Q: The target is the ATP synthase gamma chain, with this sequence: MANTREIRNRIRSVKNIQQITRAMQMVAASKLKRAQEMVAAAGPYAEKLRLLMGEVSRSTSGISHPLLVQRPVERVCVVVMTSDKGLCGAYNANIISRAMNLIRSMKPESVRLVLIGKKANDFFKKRPYEILKYWSFPSREVELAFVAEINRFLAEGYEKADFDKVVLFYTKFKSAMVTTPREVQLLPLESEEADKQAGVSALYIFEPTAEELMQKLLPKYLQNQIYLAFVEAAASEHGSRMVSMKNATDNADEMIRTLTLNYNKVRQASITREILEVVSGADATKKK

The starting minibinder is: DEELEEFFGDPGADFFEAFAAVLLGFAENYEANGEADPADVVQSLLSPEELAELRENFSEEDVDELLAFDDPDFTEEQREQLEALKELIAQ

Predicted structure:
Amino acid sequence: MANTREIRNRIRSVKNIQQITRAMQMVAASKLKRAQEMVAAAGPYAEKLRLLMGEVSRSTSGISHPLLVQRPVERVCVVVMTSDKGLCGAYNANIISRAMNLIRSMKPESVRLVLIGKKANDFFKKRPYEILKYWSFPSREVELAFVAEINRFLAEGYEKADFDKVVLFYTKFKSAMVTTPREVQLLPLESEEADKQAGVSALYIFEPTAEELMQKLLPKYLQNQIYLAFVEAAASEHGSRMVSMKNATDNADEMIRTLTLNYNKVRQASITREILEVVSGADATKKK
Amino acid sequence: DEELEEFFGDPGADFFEAFAAVLLGFAENYEANGEADPADVVQSLLSPEELAELRENFSEEDVDELLAFDDPDFTEEQREQLEALKELIAQ
Repeated sequence: MANTREIRNRIRSVKNIQQITRAMQMVAASKLKRAQEMVAAAGPYAEKLRLLMGEVSRSTSGISHPLLVQRPVERVCVVVMTSDKGLCGAYNANIISRAMNLIRSMKPESVRLVLIGKKANDFFKKRPYEILKYWSFPSREVELAFVAEINRFLAEGYEKADFDKVVLFYTKFKSAMVTTPREVQLLPLESEEADKQAGVSALYIFEPTAEELMQKLLPKYLQNQIYLAFVEAAASEHGSRMVSMKNATDNADEMIRTLTLNYNKVRQASITREILEVVSGADATKKK
Repeated sequence: DEELEEFFGDPGADFFEAFAAVLLGFAENYEANGEADPADVVQSLLSPEELAELRENFSEEDVDELLAFDDPDFTEEQREQLEALKELIAQ
């Protein structure tokens, strides 16, 4: 049976842990807010760029660009985007599980991995799939130079036919409580969805030519898709971590409640014993 | 997926228990001796596997962010414990 001092120390320790998990929750909330701002800023531009590509594609049938070339798919580049750190609930397991659904449907020699985030690297380095490249997930704001490096790696590999399709697995942010693993084809580039939405667009005159504009737009479109995925994944990670730390804080709160009840019970029994010892000692001294 | 569940498990629970053990050890040593020695606490309370899990999920940068958060509920003792933990993680 623990004495009151031992129980009090345990309560203090759990309260210390609770304060730390609450602080971690608030840090994650701050990072989530920043990431949400970046998602909100990036989304409209990405949509306008997609619509513009649709307009240009309709204006010039037969445009030739390496990133638009469709060929029989023998090798698939699977890009898996996870975090570097844990404590974000099922965030990493969920996106890796979604990626594995596709990967298992293919022969191992048809799979080419590009891994973003230490958790993806740790999982896949023990598996029989060829890893083409690994990058850590940015711990601070996502820089355009970093995205451009990844964009270049994927575009060059596709142009050289090192792989015939690029699929990105990332976690789309909806809210702190709702995130969705997503599978998105990055290459070859597609424009069918933009064509349907751009049906109300007026006639456009492209200068100097639609083909020259497309040559500039395609790399920017791919880079923007990758950038958006990074900022959404960051929001999803921080949202998942915020929820995970809130749950840990709530669990600590329940443990404190239980320990406090036990502390009061043990303290009351100790006080009762002390009173009985004083009364017994007082009686003994009275007789002498 | 069973393979994923086996690999990832419940890393939040493992980290929470390891972190709790470290902080409880600091509290017990502080009251008994007037200060905690992080190296002694870790060696007495955490297996090498638990220490590795802590280091994988909790970095020097994370400790710096917690300290910079300037939570008004953090005591000077807790700040010292976080600084000591930071040194341990850096090893």

All structures and outcomes here are computed predictions, with no binding measured. What does the first step, A36S with I89T, do?

A: The pair is predicted to be tolerated, with no real change, so the starting design remains the reference, the best so far. Neither loop position 36 nor position 89 in helix 6 has a steady target contact before or after. Binder Leu24 loses its packing against target Ser13 at no evident cost.

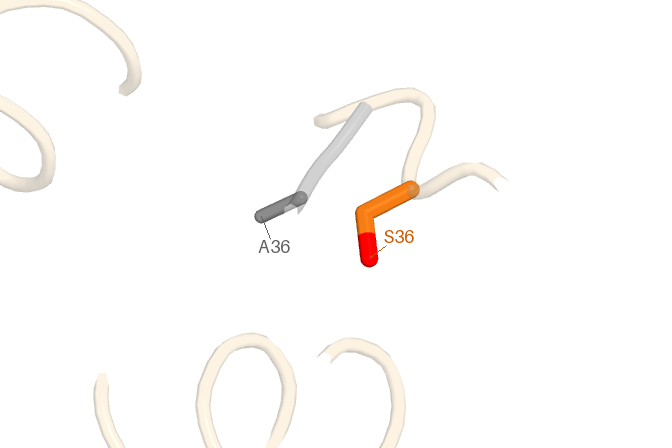
A36S, with no target residue near enough to draw; close-ups show old side chains in gray, new ones in orange and target residues in blue. Throughout, dashed lines are the polar contacts of just the one model drawn; the text counts only contacts that most of the models share.

Q: What about Q81I, in helix 6?

A: Predicted affinity rises, and this becomes the reference. Gln81 only grazes target Asn16, whereas isoleucine rests against it, plausibly a snugger fit. Binder Asp71 also gains a hydrogen bond to target Gln19, and binder Glu77 a salt bridge to target Arg12, so the benefit may be partly indirect.

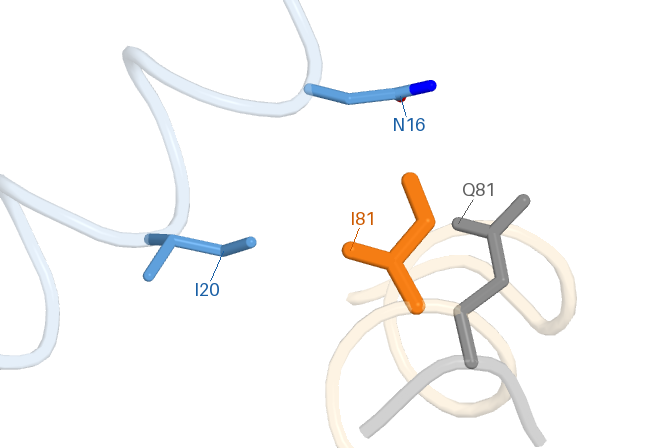
Q81I beside target Asn16 and Ile20.

Q: How does the loop swap F74M fare?

A: Predicted binding is about level, and the reference stays. Phe74 lies against target Gln19 and Ala23, which the flexible methionine hardly reaches, and binder Pro11 loses contact with target Gly89. The ring's packing seems dispensable here.

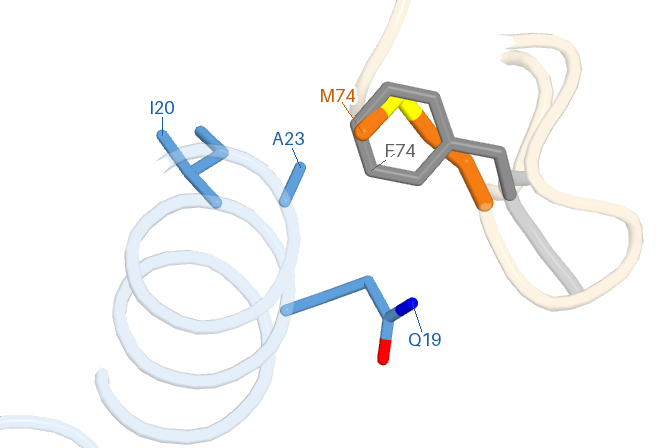
F74M with target Gln19, Ile20 and Ala23.

Q: And F69V, also in a loop?

A: This is a better predicted binder, and the swap is kept. Phe69 contacts target Met26, while valine meets both Met26 and Ala23. A compact hydrophobic side chain probably settles more easily onto this nonpolar patch.

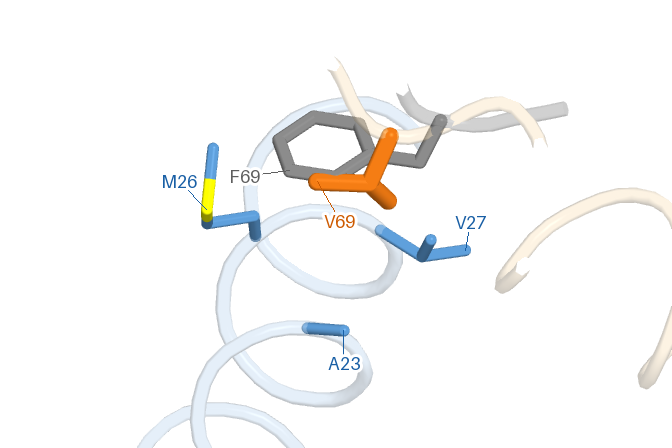
F69V with target Ala23, Met26 and Val27.

Q: What happens with E77Y, in helix 6?

A: Predicted affinity falls, so Glu77 stays. The glutamate lies against target Arg12, while tyrosine merely brushes target Asn16. Losing a negative charge beside the arginine is a likely cause.

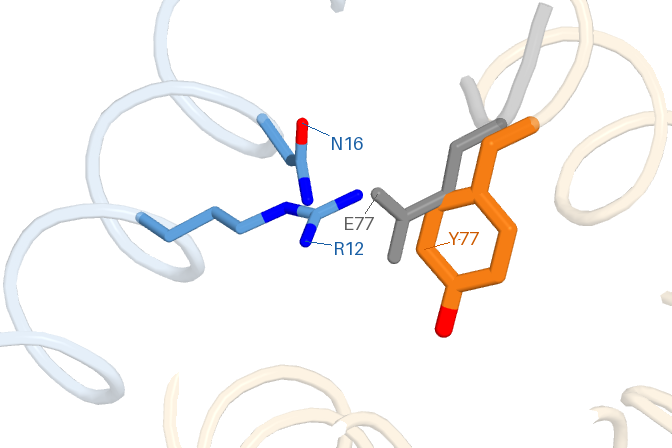
E77Y near target Arg12 and Asn16.

Q: What does E3K do in helix 1?

A: It is predicted to be tolerated, without displacing the reference. Glu3 packs and forms a salt bridge with target Arg127, whereas lysine finds no steady partner. Binder Glu77 gains a hydrogen bond to target Asn16, so the lost bridge may be either minor or offset.

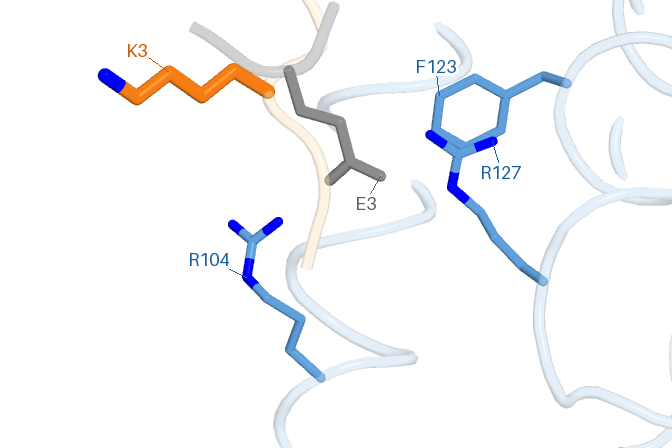
E3K with target Arg104, Phe123 and Arg127.

Q: What about D71N in a loop together with Q78T in helix 6?

A: Predicted affinity hardly moves, and neither is kept. Asn71 gives up the aspartate's hydrogen bond to target Gln19. Thr78 preserves the glutamine's bond to target Asn16 and adds one to Gln19, which binder Thr75 now bonds to as well. One polar network appears to substitute for another.

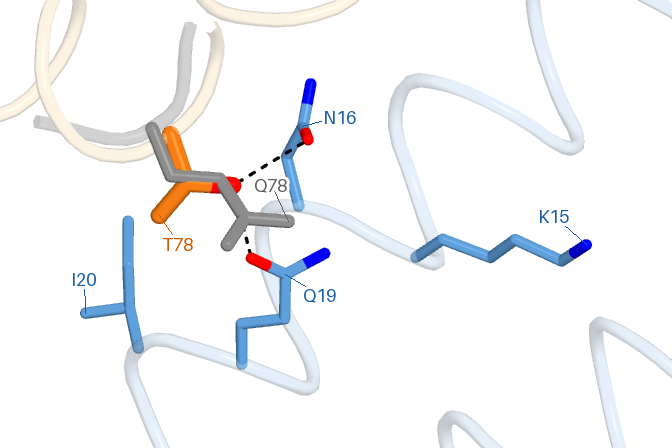
Q78T among target Lys15, Asn16, Gln19 and Ile20.

Q: How does F15H, in helix 2, turn out?

A: The step is neutral for predicted binding, and Phe15 stays. Its packing against target Leu87 gives way to histidine's glancing contacts with Leu87 and Lys119. Other helix 2 contacts are both lost and gained, including a new salt bridge from binder Glu28 to target Arg10, and these may balance out.

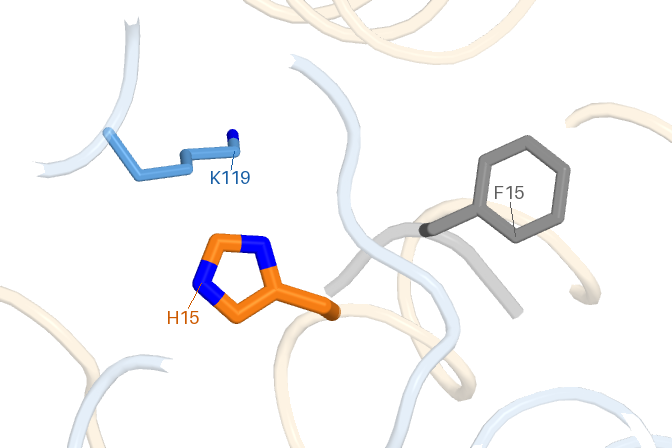
F15H near target Lys119, with the old binder laid onto the new pose.

Q: And E3S, back in helix 1?

A: It is predicted to be tolerated, leaving the reference unchanged. Serine only skims target Arg127, though binder Glu2 gains a backbone hydrogen bond to that arginine. Since lysine and serine both forfeit the salt bridge without penalty, it probably contributes little.

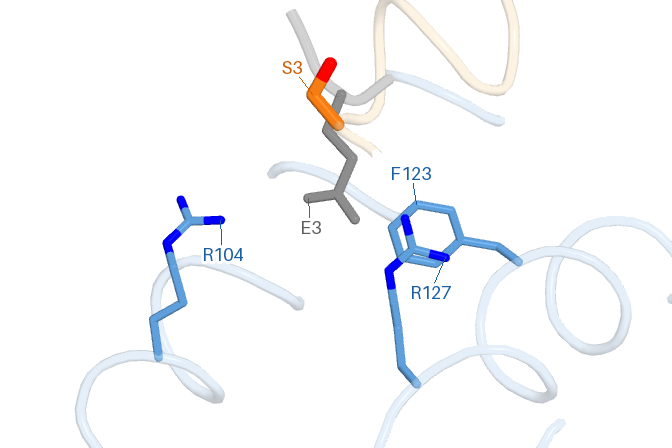
E3S with target Arg104, Phe123 and Arg127.

Q: What comes of A20V, in helix 2?

A: Predicted affinity is essentially unchanged, so Ala20 remains. The larger valine presses against target Ile17, which alanine scarcely reaches, but binder Leu23 loses contact with target Asn16. It looks like an even trade.

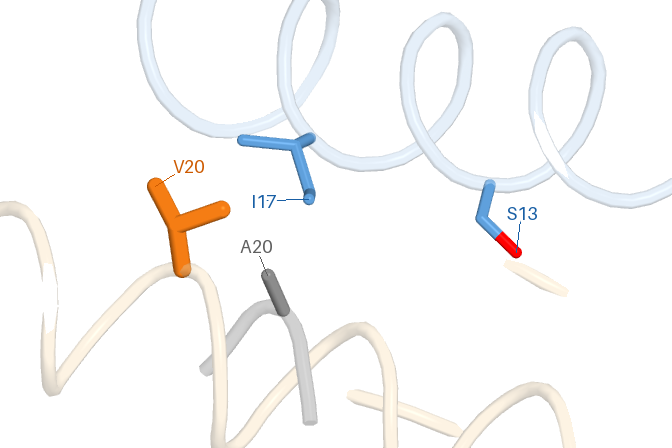
A20V beside target Ser13 and Ile17.

Q: What about A84F, in helix 6?

A: The swap is predicted to be advantageous and joins the reference. Neither alanine nor phenylalanine touches the target consistently, so the contacts do not explain the gain.

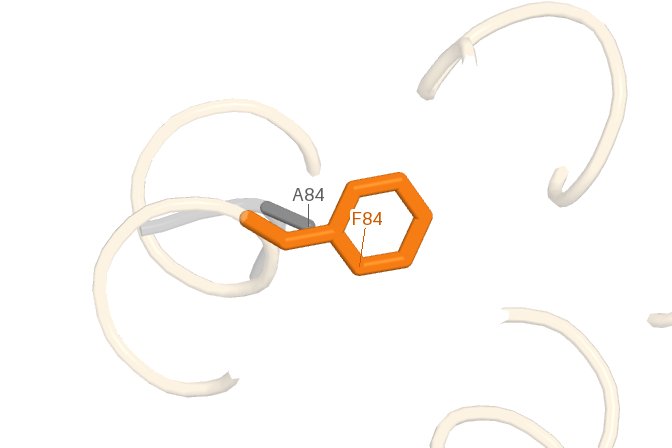
A84F, with no target residue close enough to draw.

Q: What do E61W in helix 5 and the loop swap F74Q do together?

A: They make a far poorer predicted binder and are dropped. Glu61's salt bridge to target Arg140 is replaced by tryptophan packing against target Met24 and Arg241. Gln74 retains little of the phenylalanine's contact with target Gln19, and binder Asp62 stops packing against target Lys85. Lost charge pairing, added bulk or weaker loop packing could each contribute, and the step does not separate them.

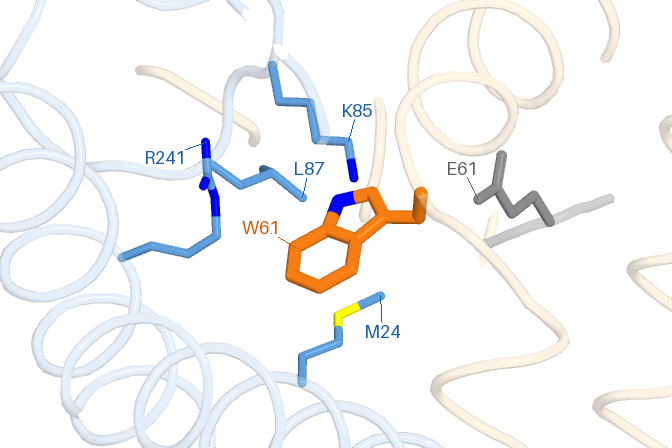
E61W with target Met24, Lys85, Leu87 and Arg241, the old binder laid onto the new pose.

Q: And A13Q, in helix 2?

A: Predicted binding holds steady, as does the reference. Neither side chain makes a lasting target contact, which fits a position outside the interface.

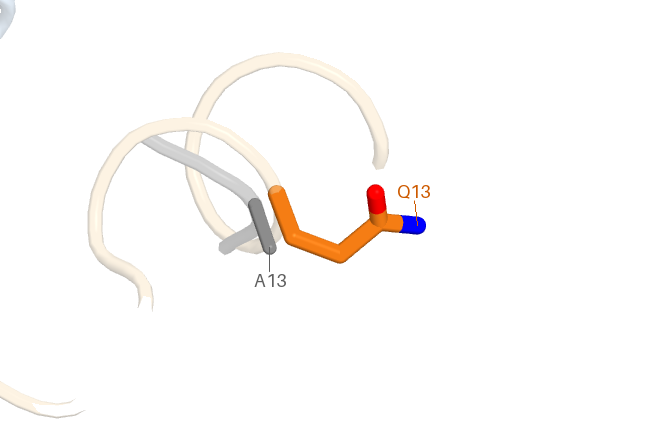
A13Q, with no target residue within drawing range.

Q: How does F16Y in helix 2 fare with N57G in helix 4?

A: Predicted affinity falls sharply, and both are discarded. Phe16 nestles among target Ile17, Thr21, Met245 and Ala248, while tyrosine just grazes Ala248. Asn57 hydrogen-bonds to the backbone of target Gly86 and leans on Leu87, and glycine does neither. The added hydroxyl may suit that largely nonpolar site poorly, and glycine may loosen its helix, but neither swap can be blamed alone.

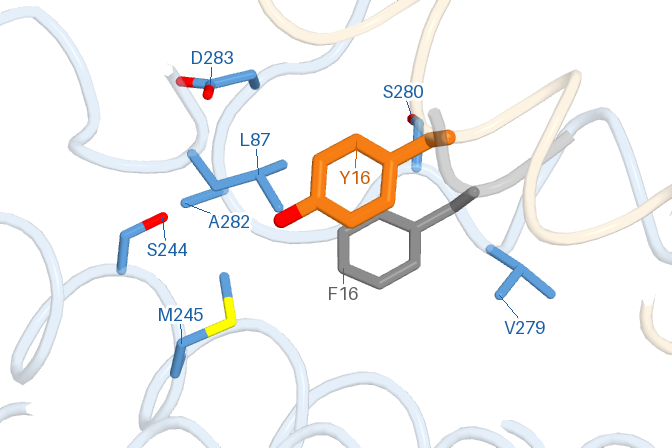
F16Y with nearby target residues including Leu87, Ser244 and Met245.

Q: What is the effect of E65Y, in helix 5?

A: It is predicted to be severely damaging, so the reference keeps Glu65. The glutamate forms a salt bridge with target Lys31, which uncharged tyrosine cannot make. That loss may be the cause, but the variant cannot be placed reliably on the target, so its contacts are unknown.

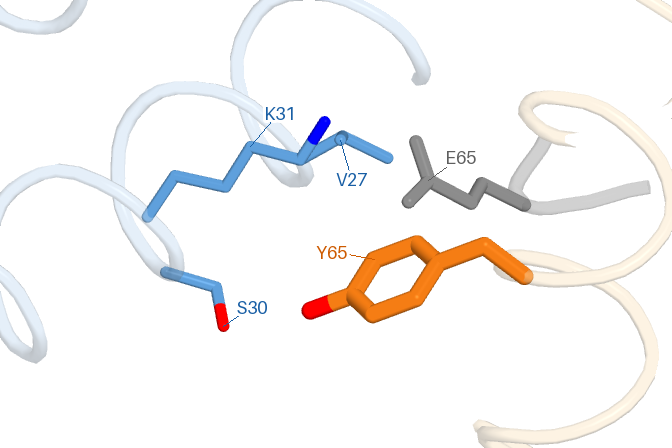
E65Y with target Val27, Ser30 and Lys31, the variant laid onto the earlier design's pose.

Q: What about P11E with F19L, both in helix 2?

A: Predicted affinity rises, and both enter the reference. Pro11's contact with target Gly89 gives way to a salt bridge from Glu11 to target Lys119. Leu19 covers target Ile17 and Ile20 as phenylalanine does, while binder Asp62 and Gln78 lose some packing. The new charge pair is a plausible reason, though neither swap is tried alone.

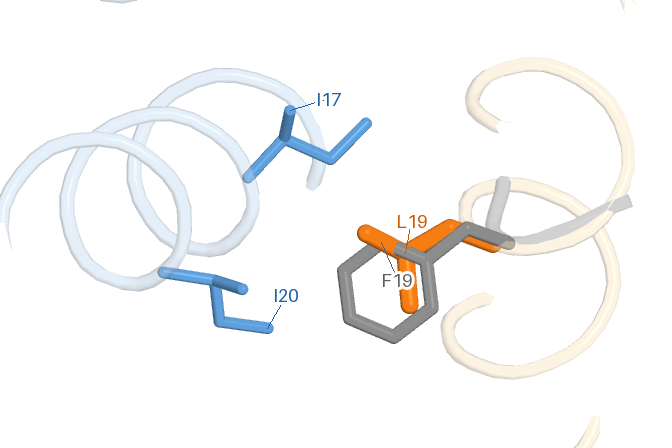
F19L against target Ile17 and Ile20.

Q: And E31W in helix 2 with L82I in helix 6?

A: The result is a poorer predicted binder, and the reference stands. Glu31's salt bridge to target Arg5 is exchanged for tryptophan lying against target Arg12, while either side chain at binder position 82 contacts target Ile20. New packing by binder Phe15 and Glu61 does not rescue it. The lost bridge is a suspect, but isoleucine's different branching could also matter.

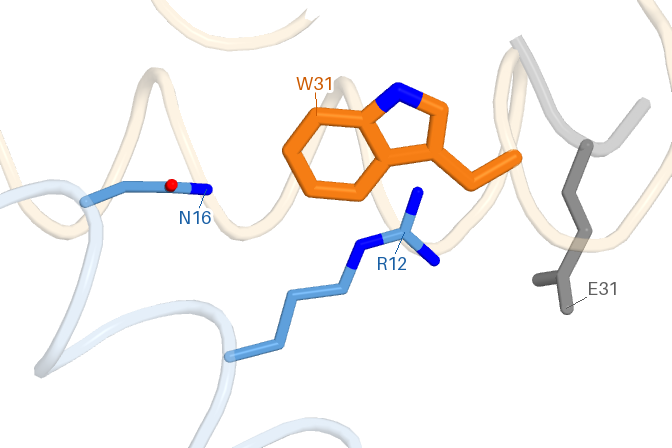
E31W near target Arg12 and Asn16, with the old binder laid onto the new pose.

Q: Which design is best overall?

A: The one carrying Q81I, F69V, A84F, P11E and F19L. It is a far better predicted binder than the start, with a confidently modelled interface. Its sequence is: DEELEEFFGDEGADFFEALAAVLLGFAENYEANGEADPADVVQSLLSPEELAELRENFSEEDVDELLAVDDPDFTEEQREILEFLKELIAQ

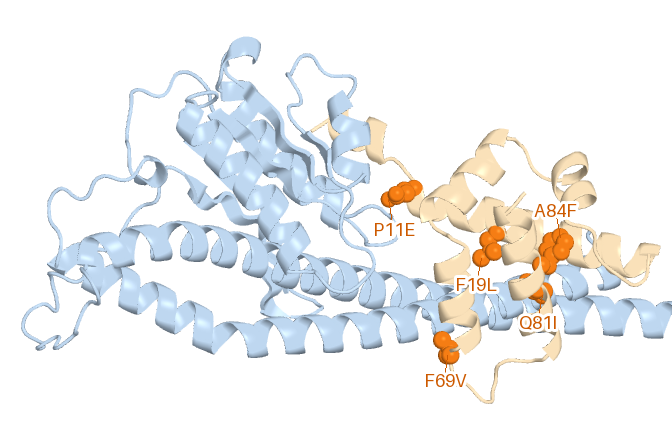
The final complex, with the target in pale blue, the binder in pale orange and side chains that differ from the start as orange spheres.

Q: So what does this target want from a binder?

A: The predictions favor hydrophobic side chains along the target helix from Asn16 to Val27, supplied by binder Phe16, Leu19, Leu23, Phe58, Leu66, Val69, Phe74, Ile81 and Leu82. Fit seems to matter more than size, since valine beats phenylalanine at 69 and isoleucine beats glutamine at 81. Binder Leu4, Phe7 and Phe8 cover a second patch around target Ile96 and Phe123, though no step tests them. Binder Asn57, Asp71 and Gln78 add hydrogen bonds.

They also favor acidic residues facing the target's positive charges: binder Glu65, Glu61, Glu31 and Glu11 pair with target Lys31, Arg140, Arg5 and Lys119, respectively. Not every bridge counts, as binder Glu3 is replaceable.

The predictions argue against trading interface glutamates for large aromatics. That is clearest at binder positions 65 and 77, and less certain at 61 and 31, where a second swap comes along. They also disfavor combining tyrosine at 16 with glycine at 57.